# Shaping a helical minibinder against Tenascin-R

The target is a fibronectin type-III domain of human Tenascin-R: SPRDLMVTASSETSISLIWTKASGPIDHYRITFTPSSGIASEVTVPKDRTSYTLTDLEPGAEYIISVTAERGRQQSLESTVDAFTGFRPI

The starting design is a 77-residue minibinder: SRREANRRRVAEYERMHASLMRRLRRAQQEQAQRRQNGQADPEREAIDELRIFLLRRHIRELERDSAAHLAWMRANA

Predicted structure:
Amino acid sequence: SPRDLMVTASSETSISLIWTKASGPIDHYRITFTPSSGIASEVTVPKDRTSYTLTDLEPGAEYIISVTAERGRQQSLESTVDAFTGFRPI
Amino acid sequence: SRREANRRRVAEYERMHASLMRRLRRAQQEQAQRRQNGQADPEREAIDELRIFLLRRHIRELERDSAAHLAWMRANA
Repeated sequence: SPRDLMVTASSETSISLIWTKASGPIDHYRITFTPSSGIASEVTVPKDRTSYTLTDLEPGAEYIISVTAERGRQQSLESTVDAFTGFRPI
Repeated sequence: SRREANRRRVAEYERMHASLMRRLRRAQQEQAQRRQNGQADPEREAIDELRIFLLRRHIRELERDSAAHLAWMRANA
């Protein structure tokens, strides 16, 4: 499974992530991100990546972010982090 | 109103700060436990140190932004 998901940077509308690559062969990673007051979204990331920047996020929001590795129908245990986007100026 | 928005922003900074402090404390405790248990190989130690570094940097940035906002509020009262 991917391990040690961490936030490396954030802006008002973006969150940048790194993780430790999954052990063993995989087809791709799937990142799920959920604002605290909204519905989950997801993206698929190529297997050779260990970083990704989520874009078009809501400002001043808390997100729960998970990464899993997938191979065929199999899905790894997830690595999870909470993150915040930056605040819009008043 | 603008005063209400300012008060909301202060509360938001306090909430984020508390959350980051809890995460930092947890990361430090996990690193300490791994060191005590002999489970802190070089790769694991580097990951623990990176996690703590990123949390501390985020806390410093938040504290700086919060202080700047508070100073602005005082100057414009």

The binder meets the target with two helices. Helix 1 lies against the target's Phe84 and Phe87 and reaches its Asp82, Arg88 and Ile90. Helix 2 follows the target from Asp4, in a loop, into a strand carrying Met6, Val7 and Thr8. All the complexes here are models, and every binding outcome is predicted from them rather than measured.

## Helix 2 and the target's Met6 and Asp4

The first design carries L50N, replacing a binder leucine that rests against the target's Met6. Predicted binding after L50N is far weaker, and the starting design stays. The variant has no reliable modeled position, so its contacts are unknown. A polar amide is probably a poor partner for the greasy methionine side chain.

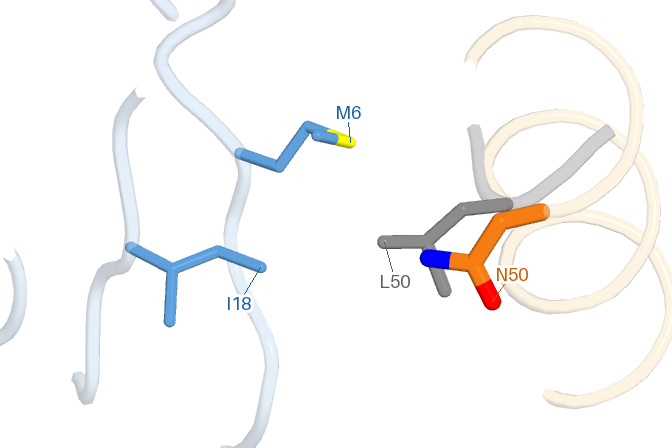
L50N is laid onto the earlier design's pose, with the old side chain gray, the new one orange and the target's Met6 and Ile18 blue. Each close-up shows one of several predicted models, with close polar atoms joined by dashes; the discussion ignores those that don't recur across predictions.

Consider L50I, which offers Met6 an isomer of the same leucine. It tends to worsen predicted binding and is dropped. The binder's placement is again uncertain, but the result suggests that shape matters alongside hydrophobicity: isoleucine branches next to the backbone and suits a helix less well.

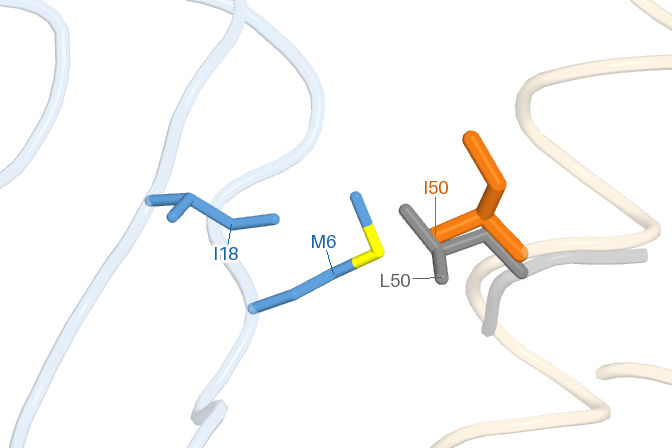
L50I is shown near the target's Met6 and Ile18.

The binder's Arg44 forms a salt bridge with the target's Asp4. R44P is worth a look, because it is predicted to impair binding. No dependable complex emerges, and arginine stays. Proline removes the charge and can also distort a helix, and this design cannot separate the two effects.

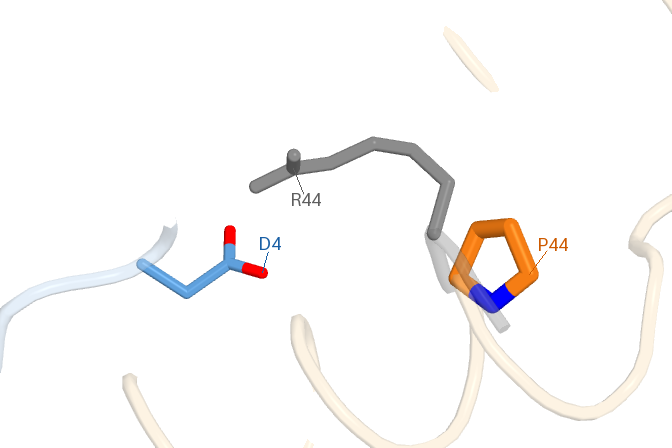
R44P is shown with the target's Asp4.

## Helix 1 away from the target, helix 2 along the strand

N37Q lengthens a helix 1 asparagine that has no lasting contact with the target. Compared with the best design so far, its predicted binding is judged about equivalent, so it is not kept. Gln37 also stays clear of the target, which probably explains the indifference. Elsewhere, the binder's Arg23 loses a salt bridge to the target's Glu62 at no evident cost.

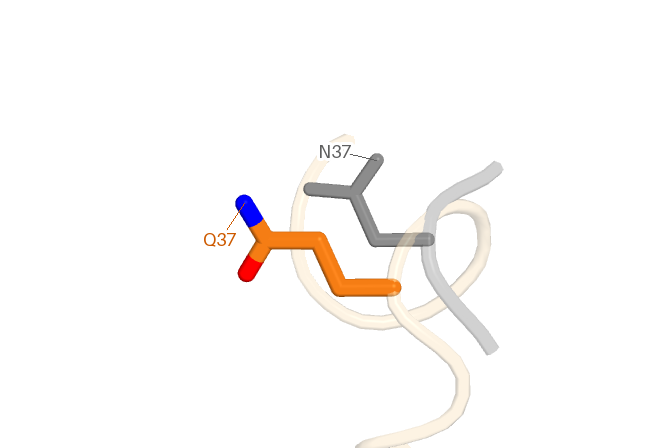
N37Q is shown with no target residue near enough to draw.

L54I alters the binder leucine lying across the target's Met6 and Thr8. Binding after L54I is predicted to be weaker, and leucine stays. The model cannot place this variant with confidence. As at position 50, branching close to the backbone may fit poorly.

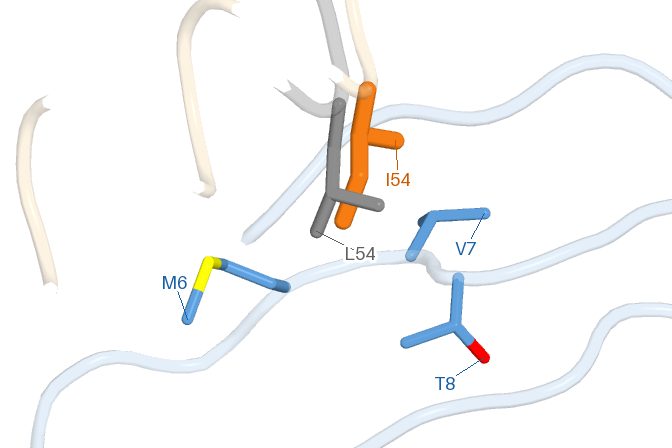
L54I is shown beside the target's Met6, Val7 and Thr8.

## The target's phenylalanines and Met6

Consider M16Q, which replaces the binder methionine nestled against the target's Phe84 and Phe87. It tends to leave predicted binding alone and is not carried forward. Gln16 touches both rings, so a flexible side chain of similar length seems able to stand in here, even a polar one.

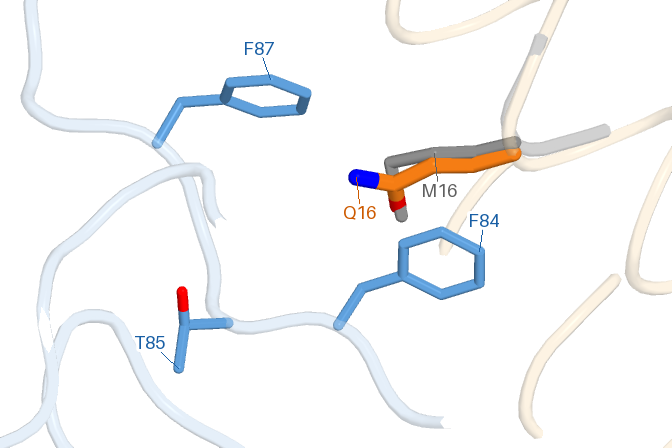
M16Q is shown with the target's Phe84, Thr85 and Phe87.

The binder's Glu12 leans on the target's Phe87, and E12Q removes its charge while keeping its size. The mutation is worth a look, because it hardly moves predicted binding. Gln12 still meets Phe87, the binder's Trp72 gains contact with the target's Ile90, and Arg23 loses its bridge to Glu62. Neutralizing this position apparently achieves little alone, and the starting design stays.

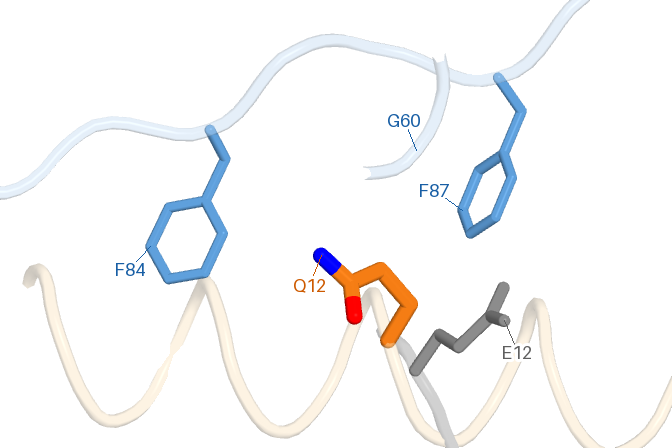
E12Q is shown with the target's Gly60, Phe84 and Phe87.

L50S puts serine in place of the binder leucine that covers the target's Met6. Set against the best design so far, its predicted binding is judged far worse, and it is discarded. There is no trustworthy pose to inspect. Both polar replacements fare worse than isoleucine, which suggests that Met6 needs hydrophobic cover first and a matching shape second.

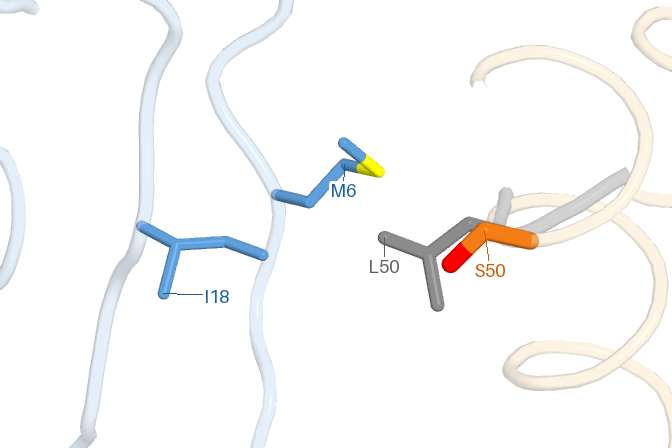
L50S is laid onto the earlier design's pose near the target's Met6 and Ile18.

E12S puts serine in place of the binder glutamate beside the target's Phe87. Predicted binding after E12S is stronger, making this the best design so far. Ser12 keeps the Phe87 contact. The binder's Trp72 now meets the target's Ile90 while its Arg9 leaves that residue, and the bridge from Arg23 to Glu62 disappears. E12Q shares the charge removal and most of these shifts without a gain, so serine's smaller size may be what helps beside the ring.

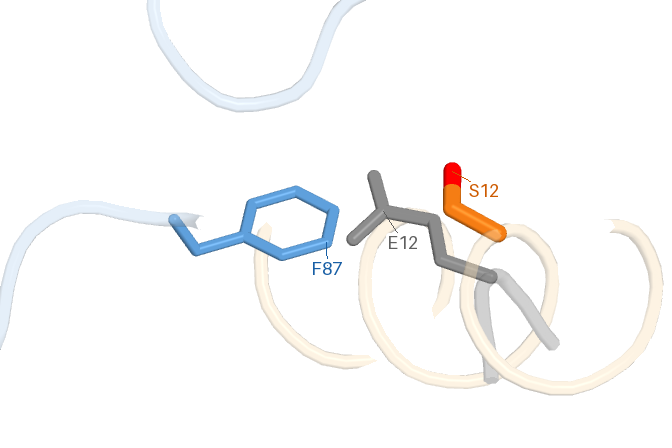
E12S is shown beside the target's Phe87.

## The target's edge from Asp4 to Ser10

With Ser12 in place, consider H58Q, which replaces a binder histidine that only grazes the target's Ser10 and Phe84. It tends to improve predicted binding and is carried forward. Gln58 makes a hydrogen bond to the backbone of the target's Val7. Its flexible amide can probably reach a partner that the stiffer histidine ring cannot.

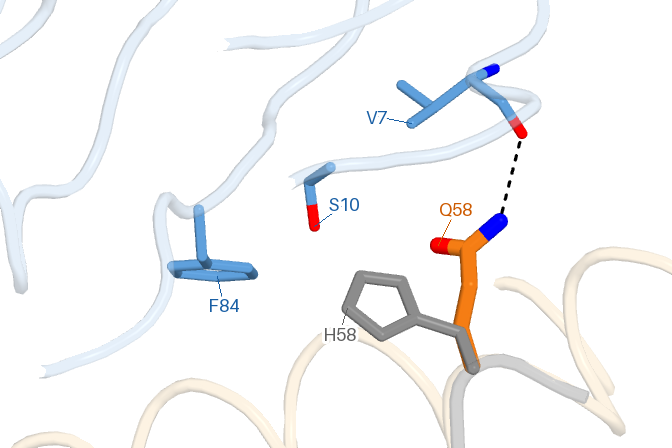
H58Q is shown with the target's Val7, Ser10 and Phe84.

L54F swaps the binder leucine on the target's Met6 and Thr8 for an aromatic ring. It is worth a look, because predicted binding scarcely moves. Phe54 keeps Thr8 but gives up Met6, while the binder's Gln58 settles against Val7, and these changes may offset each other. Unlike isoleucine, both leucine and phenylalanine branch farther from the backbone, which may be why either serves. Leu54 stays.

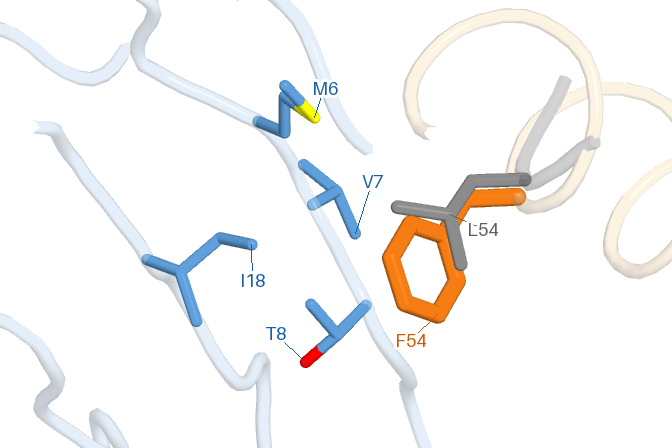
L54F is shown with the target's Met6, Val7, Thr8 and Ile18.

R51I replaces a binder arginine that forms a salt bridge with the target's Asp4, hydrogen-bonds to the Leu5 backbone and lies against Met6. Weighed against the best design so far, its predicted binding is judged far worse, so arginine stays. Ile51 touches Asp4 and Met6 but makes neither polar interaction, and Gln58 gains packing against Val7. The cost could come from the lost bonds, from isoleucine's shape, or from both.

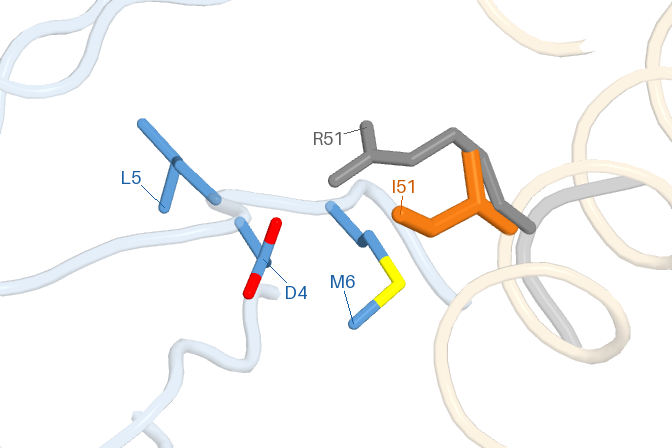
R51I is shown with the target's Asp4, Leu5 and Met6.

## The target's backbone at Asp82, Val7 and Leu5

R23Q changes a binder arginine that now hydrogen-bonds to the backbone of the target's Asp82, without the salt bridges it has in the starting design. Binding after R23Q is predicted to be stronger, and the mutation joins E12S and H58Q. Gln23 keeps the backbone bond, and Gln58 packs against Val7. A shorter, neutral side chain may make the same bond with less flexibility to give up, though the contacts do not settle the reason.

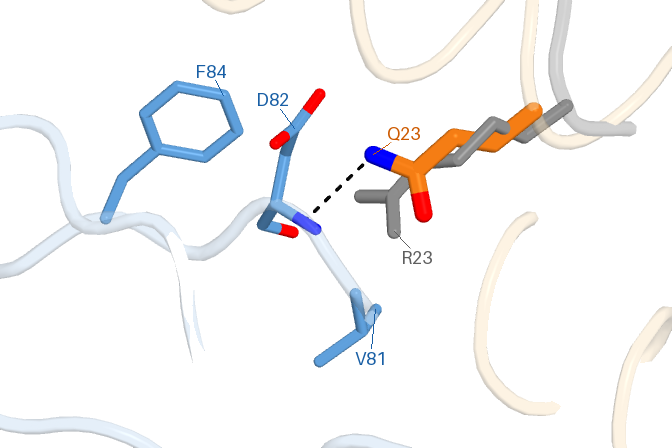
R23Q is shown with the target's Val81, Asp82 and Phe84.

Consider Q58V, which shortens the binder side chain now resting on the target's Val7. It tends to worsen predicted binding, and glutamine stays. Val58 makes no persistent contact, and the binder's Met16 loses the target's Phe87. Together with the histidine result, this suggests that position 58 needs both reach and flexibility.

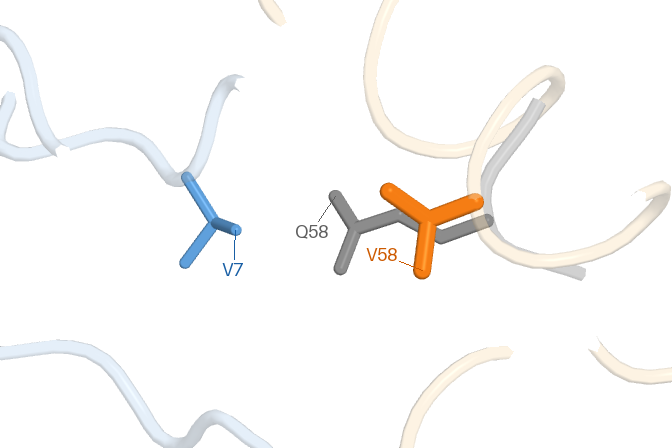
Q58V is shown near the target's Val7.

R51F returns to the binder arginine that lies on the target's Asp4 and Met6, pairs with the Asp4 charge and bonds to the Leu5 backbone. It is worth a look, because it leaves predicted binding about where it is. Phe51 retains only the Met6 contact, so lost polar bonds cannot by themselves explain R51I. Perhaps a broad ring compensates through packing in a way that short, branched isoleucine cannot. The best design so far keeps Arg51.

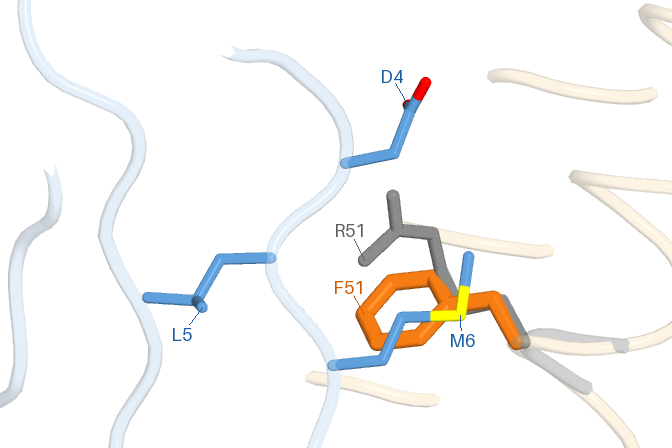
R51F is shown with the target's Asp4, Leu5 and Met6.

## The target's loop from Phe87 to Ile90

R9N shortens a binder arginine that lies along the target's Phe87 and hydrogen-bonds to the backbone of the target's Arg88. Compared with the best design so far, its predicted binding is judged far worse, and it is dropped. Asn9 still touches Phe87, but the hydrogen bond is gone, probably because asparagine cannot span the distance.

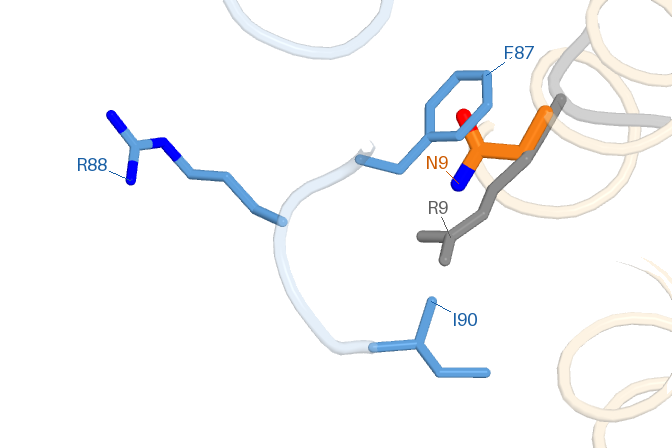
R9N is shown with the target's Phe87, Arg88 and Ile90.

W72F trims the binder's aromatic side chain on the target's Ile90. Predicted binding after W72F is about the same, and tryptophan stays. Phe72 keeps the contact, so a smaller ring appears sufficient.

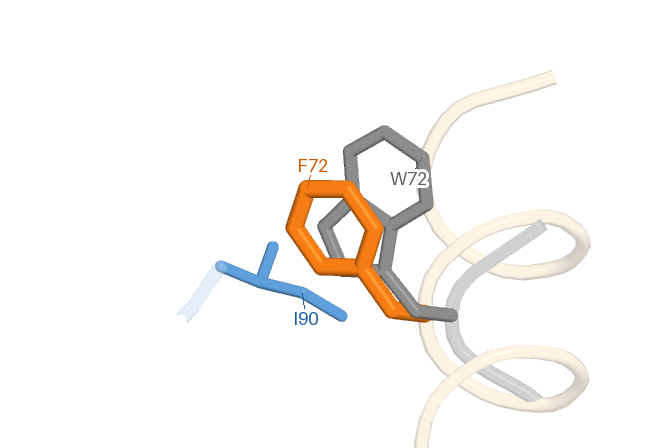
W72F is shown beside the target's Ile90.

## The whole interface

The best design overall carries E12S, R23Q and H58Q: SRREANRRRVASYERMHASLMRQLRRAQQEQAQRRQNGQADPEREAIDELRIFLLRRQIRELERDSAAHLAWMRANA

Its predicted binding is far better than that of the starting design, and its interface is modeled with confidence.

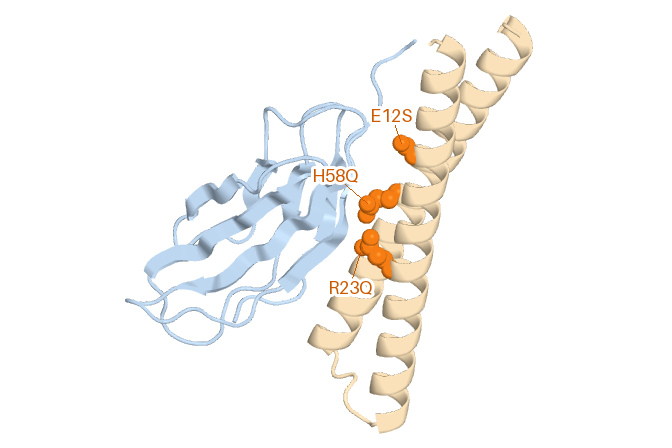
The final complex shows the target in pale blue and the binder in pale orange, with the E12S, R23Q and H58Q side chains as orange spheres.

The predictions favor a binder that covers the target's hydrophobic side chains and reaches the backbone beside them. On helix 2, that means leucine at 50 against the target's Met6, leucine or phenylalanine at 54, arginine or phenylalanine at 51, and glutamine at 58 beside the target's Val7. Arg44, facing the target's Asp4, is preferred to proline.

On helix 1, they favor a long arginine at 9 to reach the target's Arg88 backbone, a small serine at 12 beside Phe87, and glutamine at 23 for the Asp82 backbone. Binder position 16 accepts methionine or glutamine, and position 72 on helix 2 accepts tryptophan or phenylalanine.

The predictions most strongly disfavor polar residues at 50, isoleucine at 51 and asparagine at 9. More generally, they argue against side chains that branch next to the backbone on the binding face of helix 2, where isoleucine at 50, 51 or 54 and valine at 58 each weaken modeled binding.